The target was a zinc finger CGNR domain-containing protein from Actinomycetes.

Target sequence: MFVGGHVALNLVNTVAWRLDPARREERLPDDDALRRWAEAAGFTVVADGGVTEVRELREVAHRVLEPLATGAEPGDVEPLRRLIVGALARAEVASVVPLEWRIPVHGTRDLRDALALETWRLLQFEDLTRLCRCADDGCGRLFLDRSRNGSRRWCSSADCGNRERARRHYQRARR

Starting nanobody, numbered sequentially along the chain: DVQLVESGGGLVQPGGSLRLSCAASESLLKILSIAWYRQGPGEQRELVAVIMGERLINYADSVKGRFTISRDNAKNMVYLLMSNLRPEDTAVYYCNRKRQEPWGQGTQVTVSS

Predicted starting complex, target first:
Amino acid sequence: MFVGGHVALNLVNTVAWRLDPARREERLPDDDALRRWAEAAGFTVVADGGVTEVRELREVAHRVLEPLATGAEPGDVEPLRRLIVGALARAEVASVVPLEWRIPVHGTRDLRDALALETWRLLQFEDLTRLCRCADDGCGRLFLDRSRNGSRRWCSSADCGNRERARRHYQRARR
Amino acid sequence: DVQLVESGGGLVQPGGSLRLSCAASESLLKILSIAWYRQGPGEQRELVAVIMGERLINYADSVKGRFTISRDNAKNMVYLLMSNLRPEDTAVYYCNRKRQEPWGQGTQVTVSS
């Protein structure tokens, strides 16, 4: 389920329940899972392999994006810079007006490189004041709040929103 | 745990101005994003203005052109300058880092004719 509102956020959300060690789940355990995820995310050609490289990028990106989503300064951004610069060095120019980059999808690094560029596009072009972390205490998913009044609190109102409201109701009722 | 304390609320006539202050218990240099929220009677808490870093600023449509958010890192303060106030701006105002618990007690702004 894609709830992030940007493919780079949907990537970091492939670890479910990041804030709850008991429920934490890797949703990209192998190359077949990566292929299915990438196809669902709109990549038309996905080479076999590459899950290790994609998971590495995912965690590098998360270390920057999660602090931003909670309003904190990010830590060391150098690993992300290296991945983005490497992706750009291998990219082709798809157009000049506007300037667009294309990653040829032929090998295991191509998906990682495409996702590194999407991470750059998120940081460069999206309104980061709208970057949020789900209000559920165990979920940890990141999303862009595109609601008109900036009021979205959960990655999914039908899931995390309902669970948290029910929990607070029970706690108040017991007082 | 950074404590954020709101102050500067009060009673003001329509068309008036008021400056709210958000004081941090620790250095604002460690807090990238601070926003003002407000909650009117019987309403949900809504975003009013956000400042992230030095220059990334957004406002709710209802306050654009009337409210100005700013930060002074040397004083550990974030401000909301409210101008041309209207009765619908009446609310308890809170400052917070991206809706993170805990919330402060807020500061009441009442605009009455």

All structures and outcomes described here were computed, and no affinity was measured.

## Design 1: L32->K/L56->Q

Binder L32, in CDR1, made a backbone hydrogen bond to target G71 and rested against A72 and E73, while binder L56, in CDR2, lay against target L128 and T129. With both changed, predicted binding was weaker than for the starting nanobody, which remained the template, the best design so far. K32 kept the backbone bond and formed a salt bridge with target E73, but Q56 only grazed the target. Either change could have been responsible.

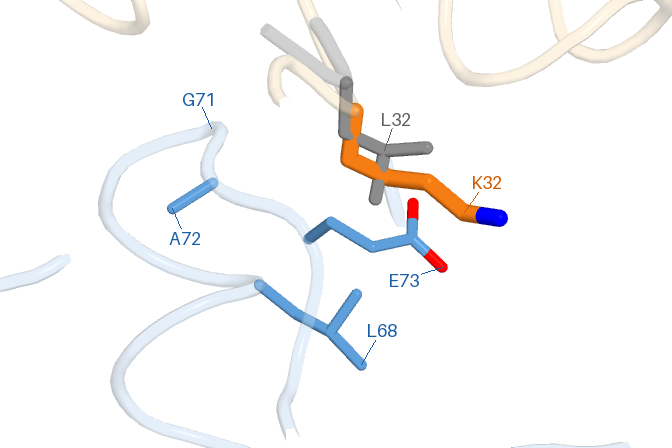
L32->K beside target L68, G71, A72 and E73, with the old side chain gray, the new one orange and target residues blue. Each close-up shows one of several predicted models, with close polar atoms joined by dashes; the text goes by what most predictions agree on, which may be fewer bonds.

## Design 2: V50->T/R99->G

Binder V50, in CDR2, touched target T129, and binder R99, in CDR3, hydrogen-bonded to the backbone of target G150. This design was predicted to bind more weakly than the template. T50 still met T129, whereas G99 had no lasting contact, although binder L47 gained contacts with target N149 and G150. Losing the arginine's bond may have mattered, but so may the added polarity at position 50.

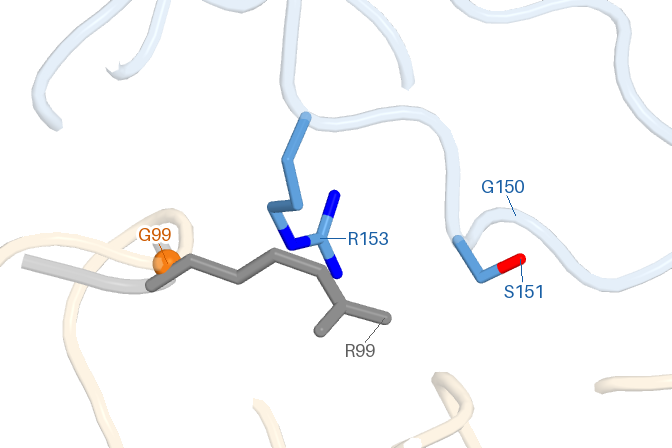
R99->G with target G150, S151 and R153.

## Design 3: L32->K

Here only binder L32, which lay along the target's G71–E73 loop, was changed. The predicted effect was negative, so the lysine was a liability even without Q56. It again paired with target E73 and reached L68, and binder K30 gained a backbone bond to E73. These gains do not explain the result, though an exposed salt bridge may repay little of the cost of ordering a long side chain.

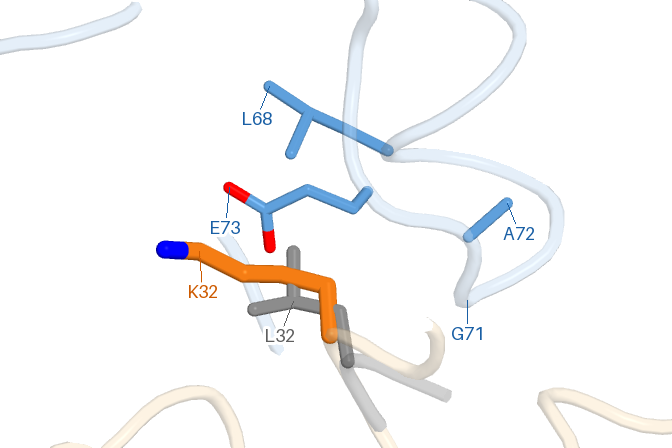
L32->K with target L68, G71, A72 and E73.

## Design 4: L32->D/N58->H

Binder L32, beside target A72 and E73, was changed together with CDR2 residue N58, which hydrogen-bonded to target D127 and T129. Predicted binding was much weaker, and the complex could not be modelled reliably. Aspartate might have been repelled by E73, and histidine might have disrupted the asparagine's bonds, but the two effects could not be separated.

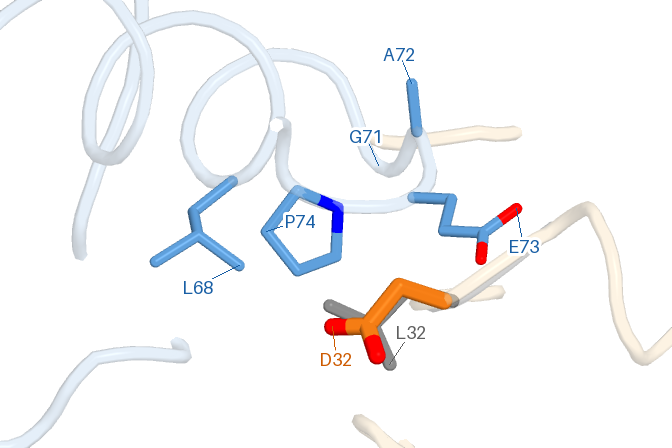
L32->D with target L68 and G71–P74.

## Design 5: L32->V/S33->G

Binder L32 and S33 both formed backbone hydrogen bonds with target G71, and L32 also leaned on A72 and E73. With both side chains reduced, the nanobody was predicted to bind more tightly, and it became the template. Both backbone bonds survived, binder R97 reached target A72, and binder D61 formed a salt bridge with target R148. Less bulk may have let CDR1 settle against the target loop, although neither change could be credited alone.

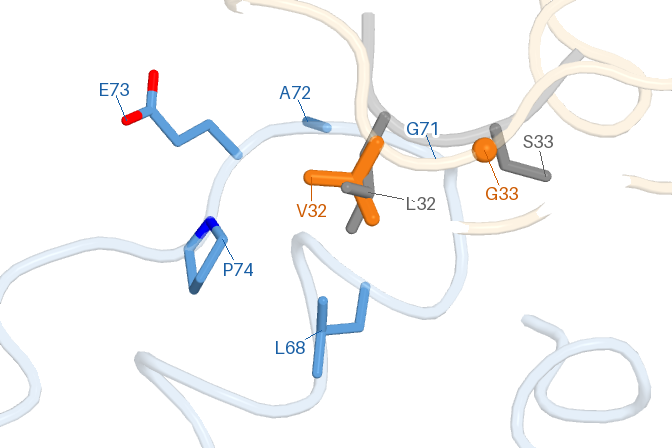
L32->V/S33->G with target L68 and G71–P74.

## Design 6: R97->K/Q100->M

In CDR3, binder R97 hydrogen-bonded to the backbone of target T70 and lay across T70–A72, while binder Q100 touched T70. The predicted effect of replacing both was strongly negative. K97 only brushed T70 and G71, and M100 rested against target T70 and R133. Lysine preserved the charge but lacked arginine's flat, hydrogen-bonding guanidinium group, a plausible cause of the loss, though the methionine may have contributed.

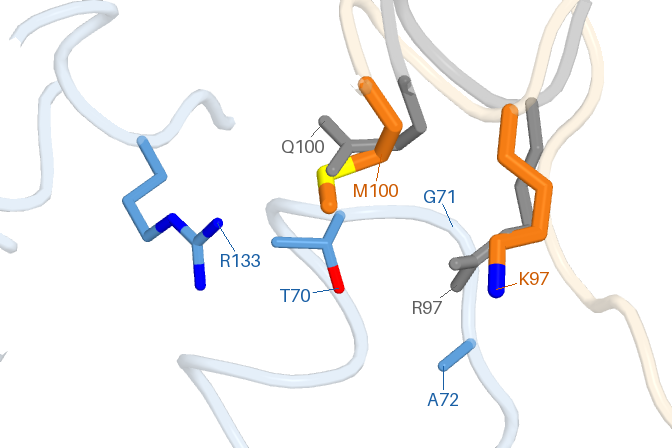
R97->K/Q100->M with target T70, G71, A72 and R133.

## Design 7: R97->Y/K98->D

Binder R97 gripped the target's T70–A72 stretch, and its neighbour K98 touched T70 and G71 while bonding to the backbones of target L128, T129 and L131. Predicted binding fell steeply, and no dependable arrangement of the chains emerged. Backbone carbonyl oxygens suit a positively charged donor, so aspartate was probably a poor substitute for lysine. The simultaneous loss of R97 left its share uncertain.

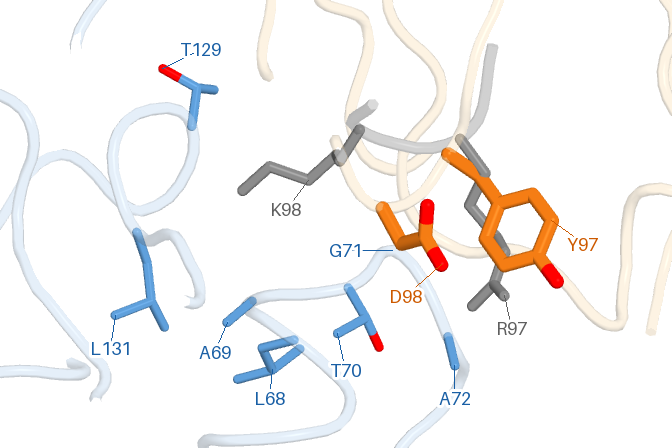
R97->Y/K98->D with target L68–A72, T129 and L131.

## Design 8: V50->F/Q100->N

Binder V50 sat against target T129, and binder Q100 against target T70. The resulting design was predicted to bind far more weakly, with no trustworthy model of its interface. Phenylalanine may have been too large for the space beside T129, or asparagine too short to replace glutamine.

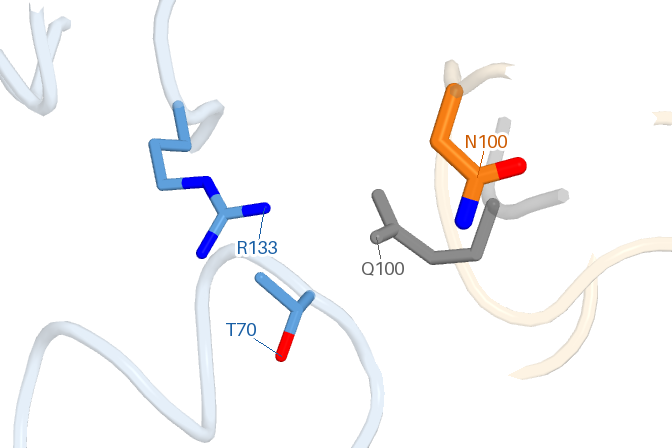
Q100->N with target T70 and R133.

## Design 9: L56->H

Binder L56 lay on target L128 and T129, in a short helix. Predicted binding was essentially unchanged with histidine, and the template kept its leucine. H56 made only glancing contact with T129, which suggested that the leucine's packing contributed little.

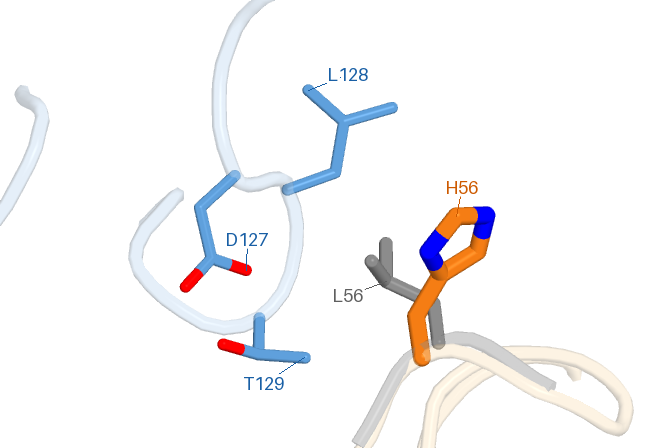
L56->H with target D127, L128 and T129.

## Design 10: N58->K

Binder N58 hydrogen-bonded to target D127 and T129 and also rested on T129. Lysine had a negative predicted effect. It formed a salt bridge with D127, but lost the bond to T129 and brought its positive charge close to target R130. A neutral amide probably suited this site better because opposite charges lay so near each other.

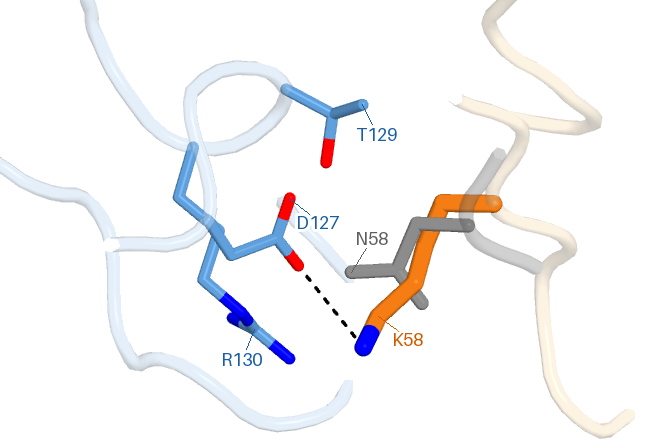
N58->K with target D127, T129 and R130.

## Design 11: R97->L/K98->R

These changes replaced binder R97, bonded to the backbone of target T70, and binder K98, bonded to that of target L128, T129 and L131. Predicted binding was much weaker. L97 scarcely reached T70 and G71, while R98 retained the bonds to T129 and L131 but not L128. As in design 6, the arginine's hold on the target was lost, making position 97 a likely but unproven cause.

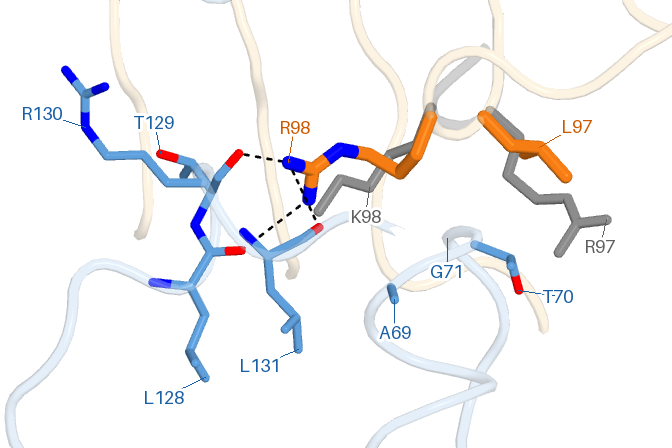
R97->L/K98->R with target A69–G71 and L128–L131.

## Design 12: G33->Q/I57->V

Binder G33 met target G71 through a backbone hydrogen bond, and binder I57, in CDR2, only skimmed target T129. The predicted effect was severely negative, and the nanobody could not be placed with confidence. Since I57 was peripheral, crowding by a glutamine at the close backbone contact seemed the likelier explanation.

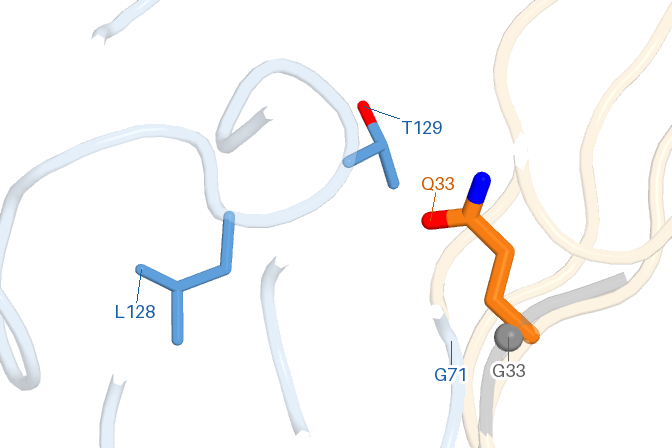
G33->Q with target G71, L128 and T129.

## Design 13: V32->H

Binder V32 bonded to the backbone of target G71 and touched A72 and E73. With histidine alone, the design was predicted to bind much more weakly. H32 kept the backbone bond and the A72 contact, but touched target P74 instead of E73. So modest a shift did not account for the large drop, though the rigid ring may have fitted poorly against the loop.

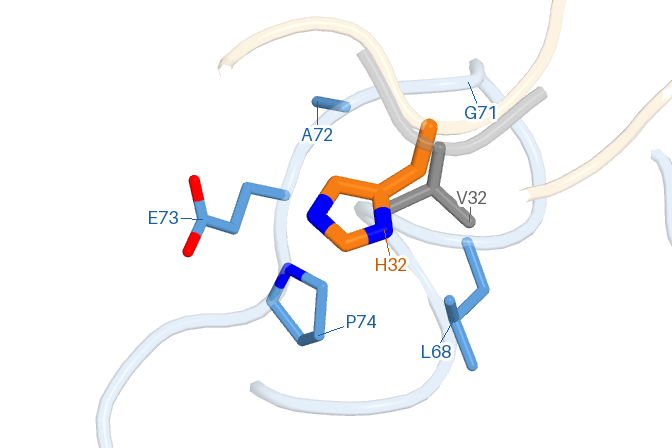
V32->H with target L68 and G71–P74.

## Design 14: V32->S

Binder V32, against target G71–E73, was next replaced by serine. Predicted binding was stronger, and this design became the template. S32 preserved the G71 bond, added a hydrogen bond to the backbone of target A72 and touched P74. Binder K30 now packed against target E73, and binder K98 gained contacts with target L68 and A69. A small hydroxyl-bearing side chain probably satisfied the loop's backbone without crowding it.

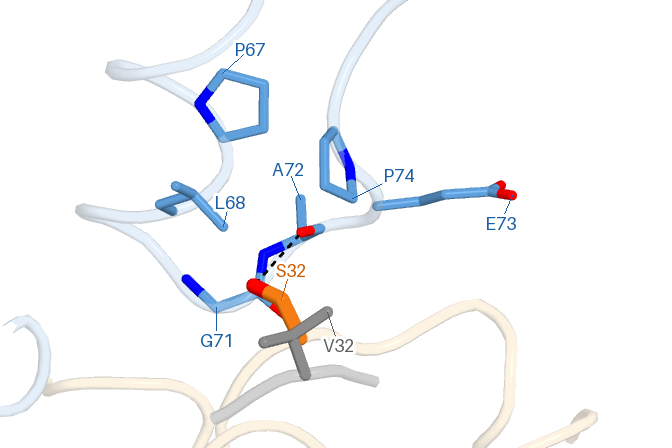
V32->S with target P67, L68 and G71–P74.

## Design 15: G33->Q/R99->S

In the new template, binder G33 still bonded to target G71, while binder R99 only brushed target G150 and S151. Replacing both gave far weaker predicted binding and no reliable complex. Glutamine at 33 had now accompanied the same outcome with two different peripheral changes, strengthening the inference that this position had little room.

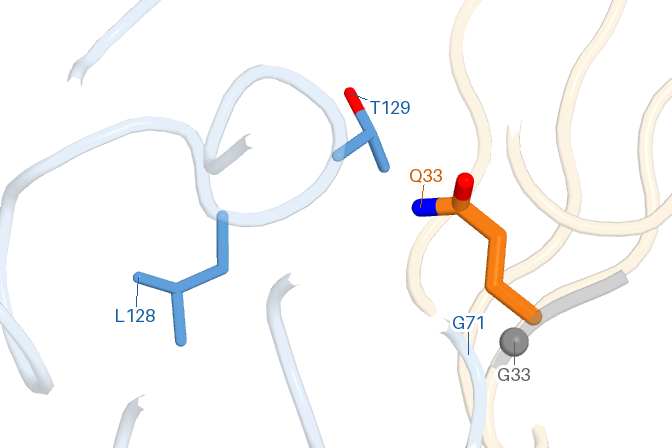
G33->Q with target G71, L128 and T129.

## Design 16: S32->T

Binder S32 hydrogen-bonded to the backbones of target G71 and A72 and touched P74. The threonine variant was predicted to bind more weakly. T32 kept both bonds but packed against target L68 instead of P74, and binder K30 lost its packing on target E73. The extra methyl group may have displaced CDR1 slightly, implying that size mattered alongside the hydroxyl.

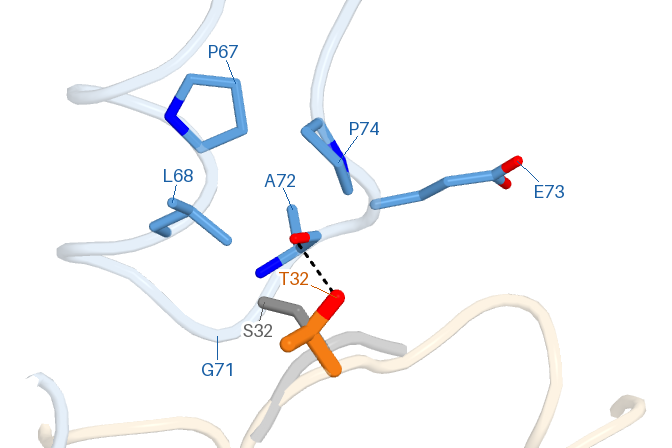
S32->T with target P67, L68 and G71–P74.

## The final design and the target's preferences

Design 14 was the best overall. It carried L32->S/S33->G relative to the starting nanobody and was predicted to bind much more tightly, with a confidently modelled interface.

Final sequence: DVQLVESGGGLVQPGGSLRLSCAASESLLKISGIAWYRQGPGEQRELVAVIMGERLINYADSVKGRFTISRDNAKNMVYLLMSNLRPEDTAVYYCNRKRQEPWGQGTQVTVSS

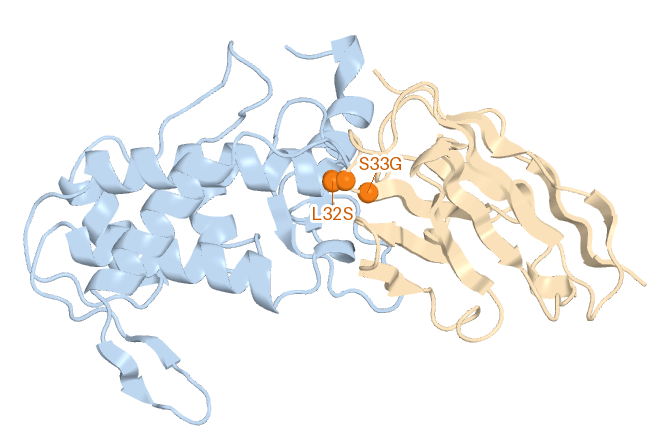
The whole final complex, with the target pale blue, the binder pale orange and the side chains that differ from the start as orange spheres.

The predictions favored a binder that hydrogen-bonded to the target's exposed backbone around L68–E73 and L128–L131. In CDR1, binder positions 30, 32 and 33 met the target loop backbone to backbone. Serine was preferred at 32, where lysine, histidine and even threonine were best avoided, and glycine appeared to suit 33, where glutamine was probably too large.

In CDR3, the predictions favored retaining R97 and K98 as positively charged donors to the target backbone, with Q100 beside target T70 and R133, although these positions were only changed in pairs. In CDR2, binder V50 and M52 supplied hydrophobic packing around target T129, with M52 untested, while position 56 tolerated histidine and position 58 favored neutral asparagine over lysine. Overall, predicted binding benefited from small CDR1 side chains and preserved backbone bonds, and not from lysines added opposite target E73 or D127.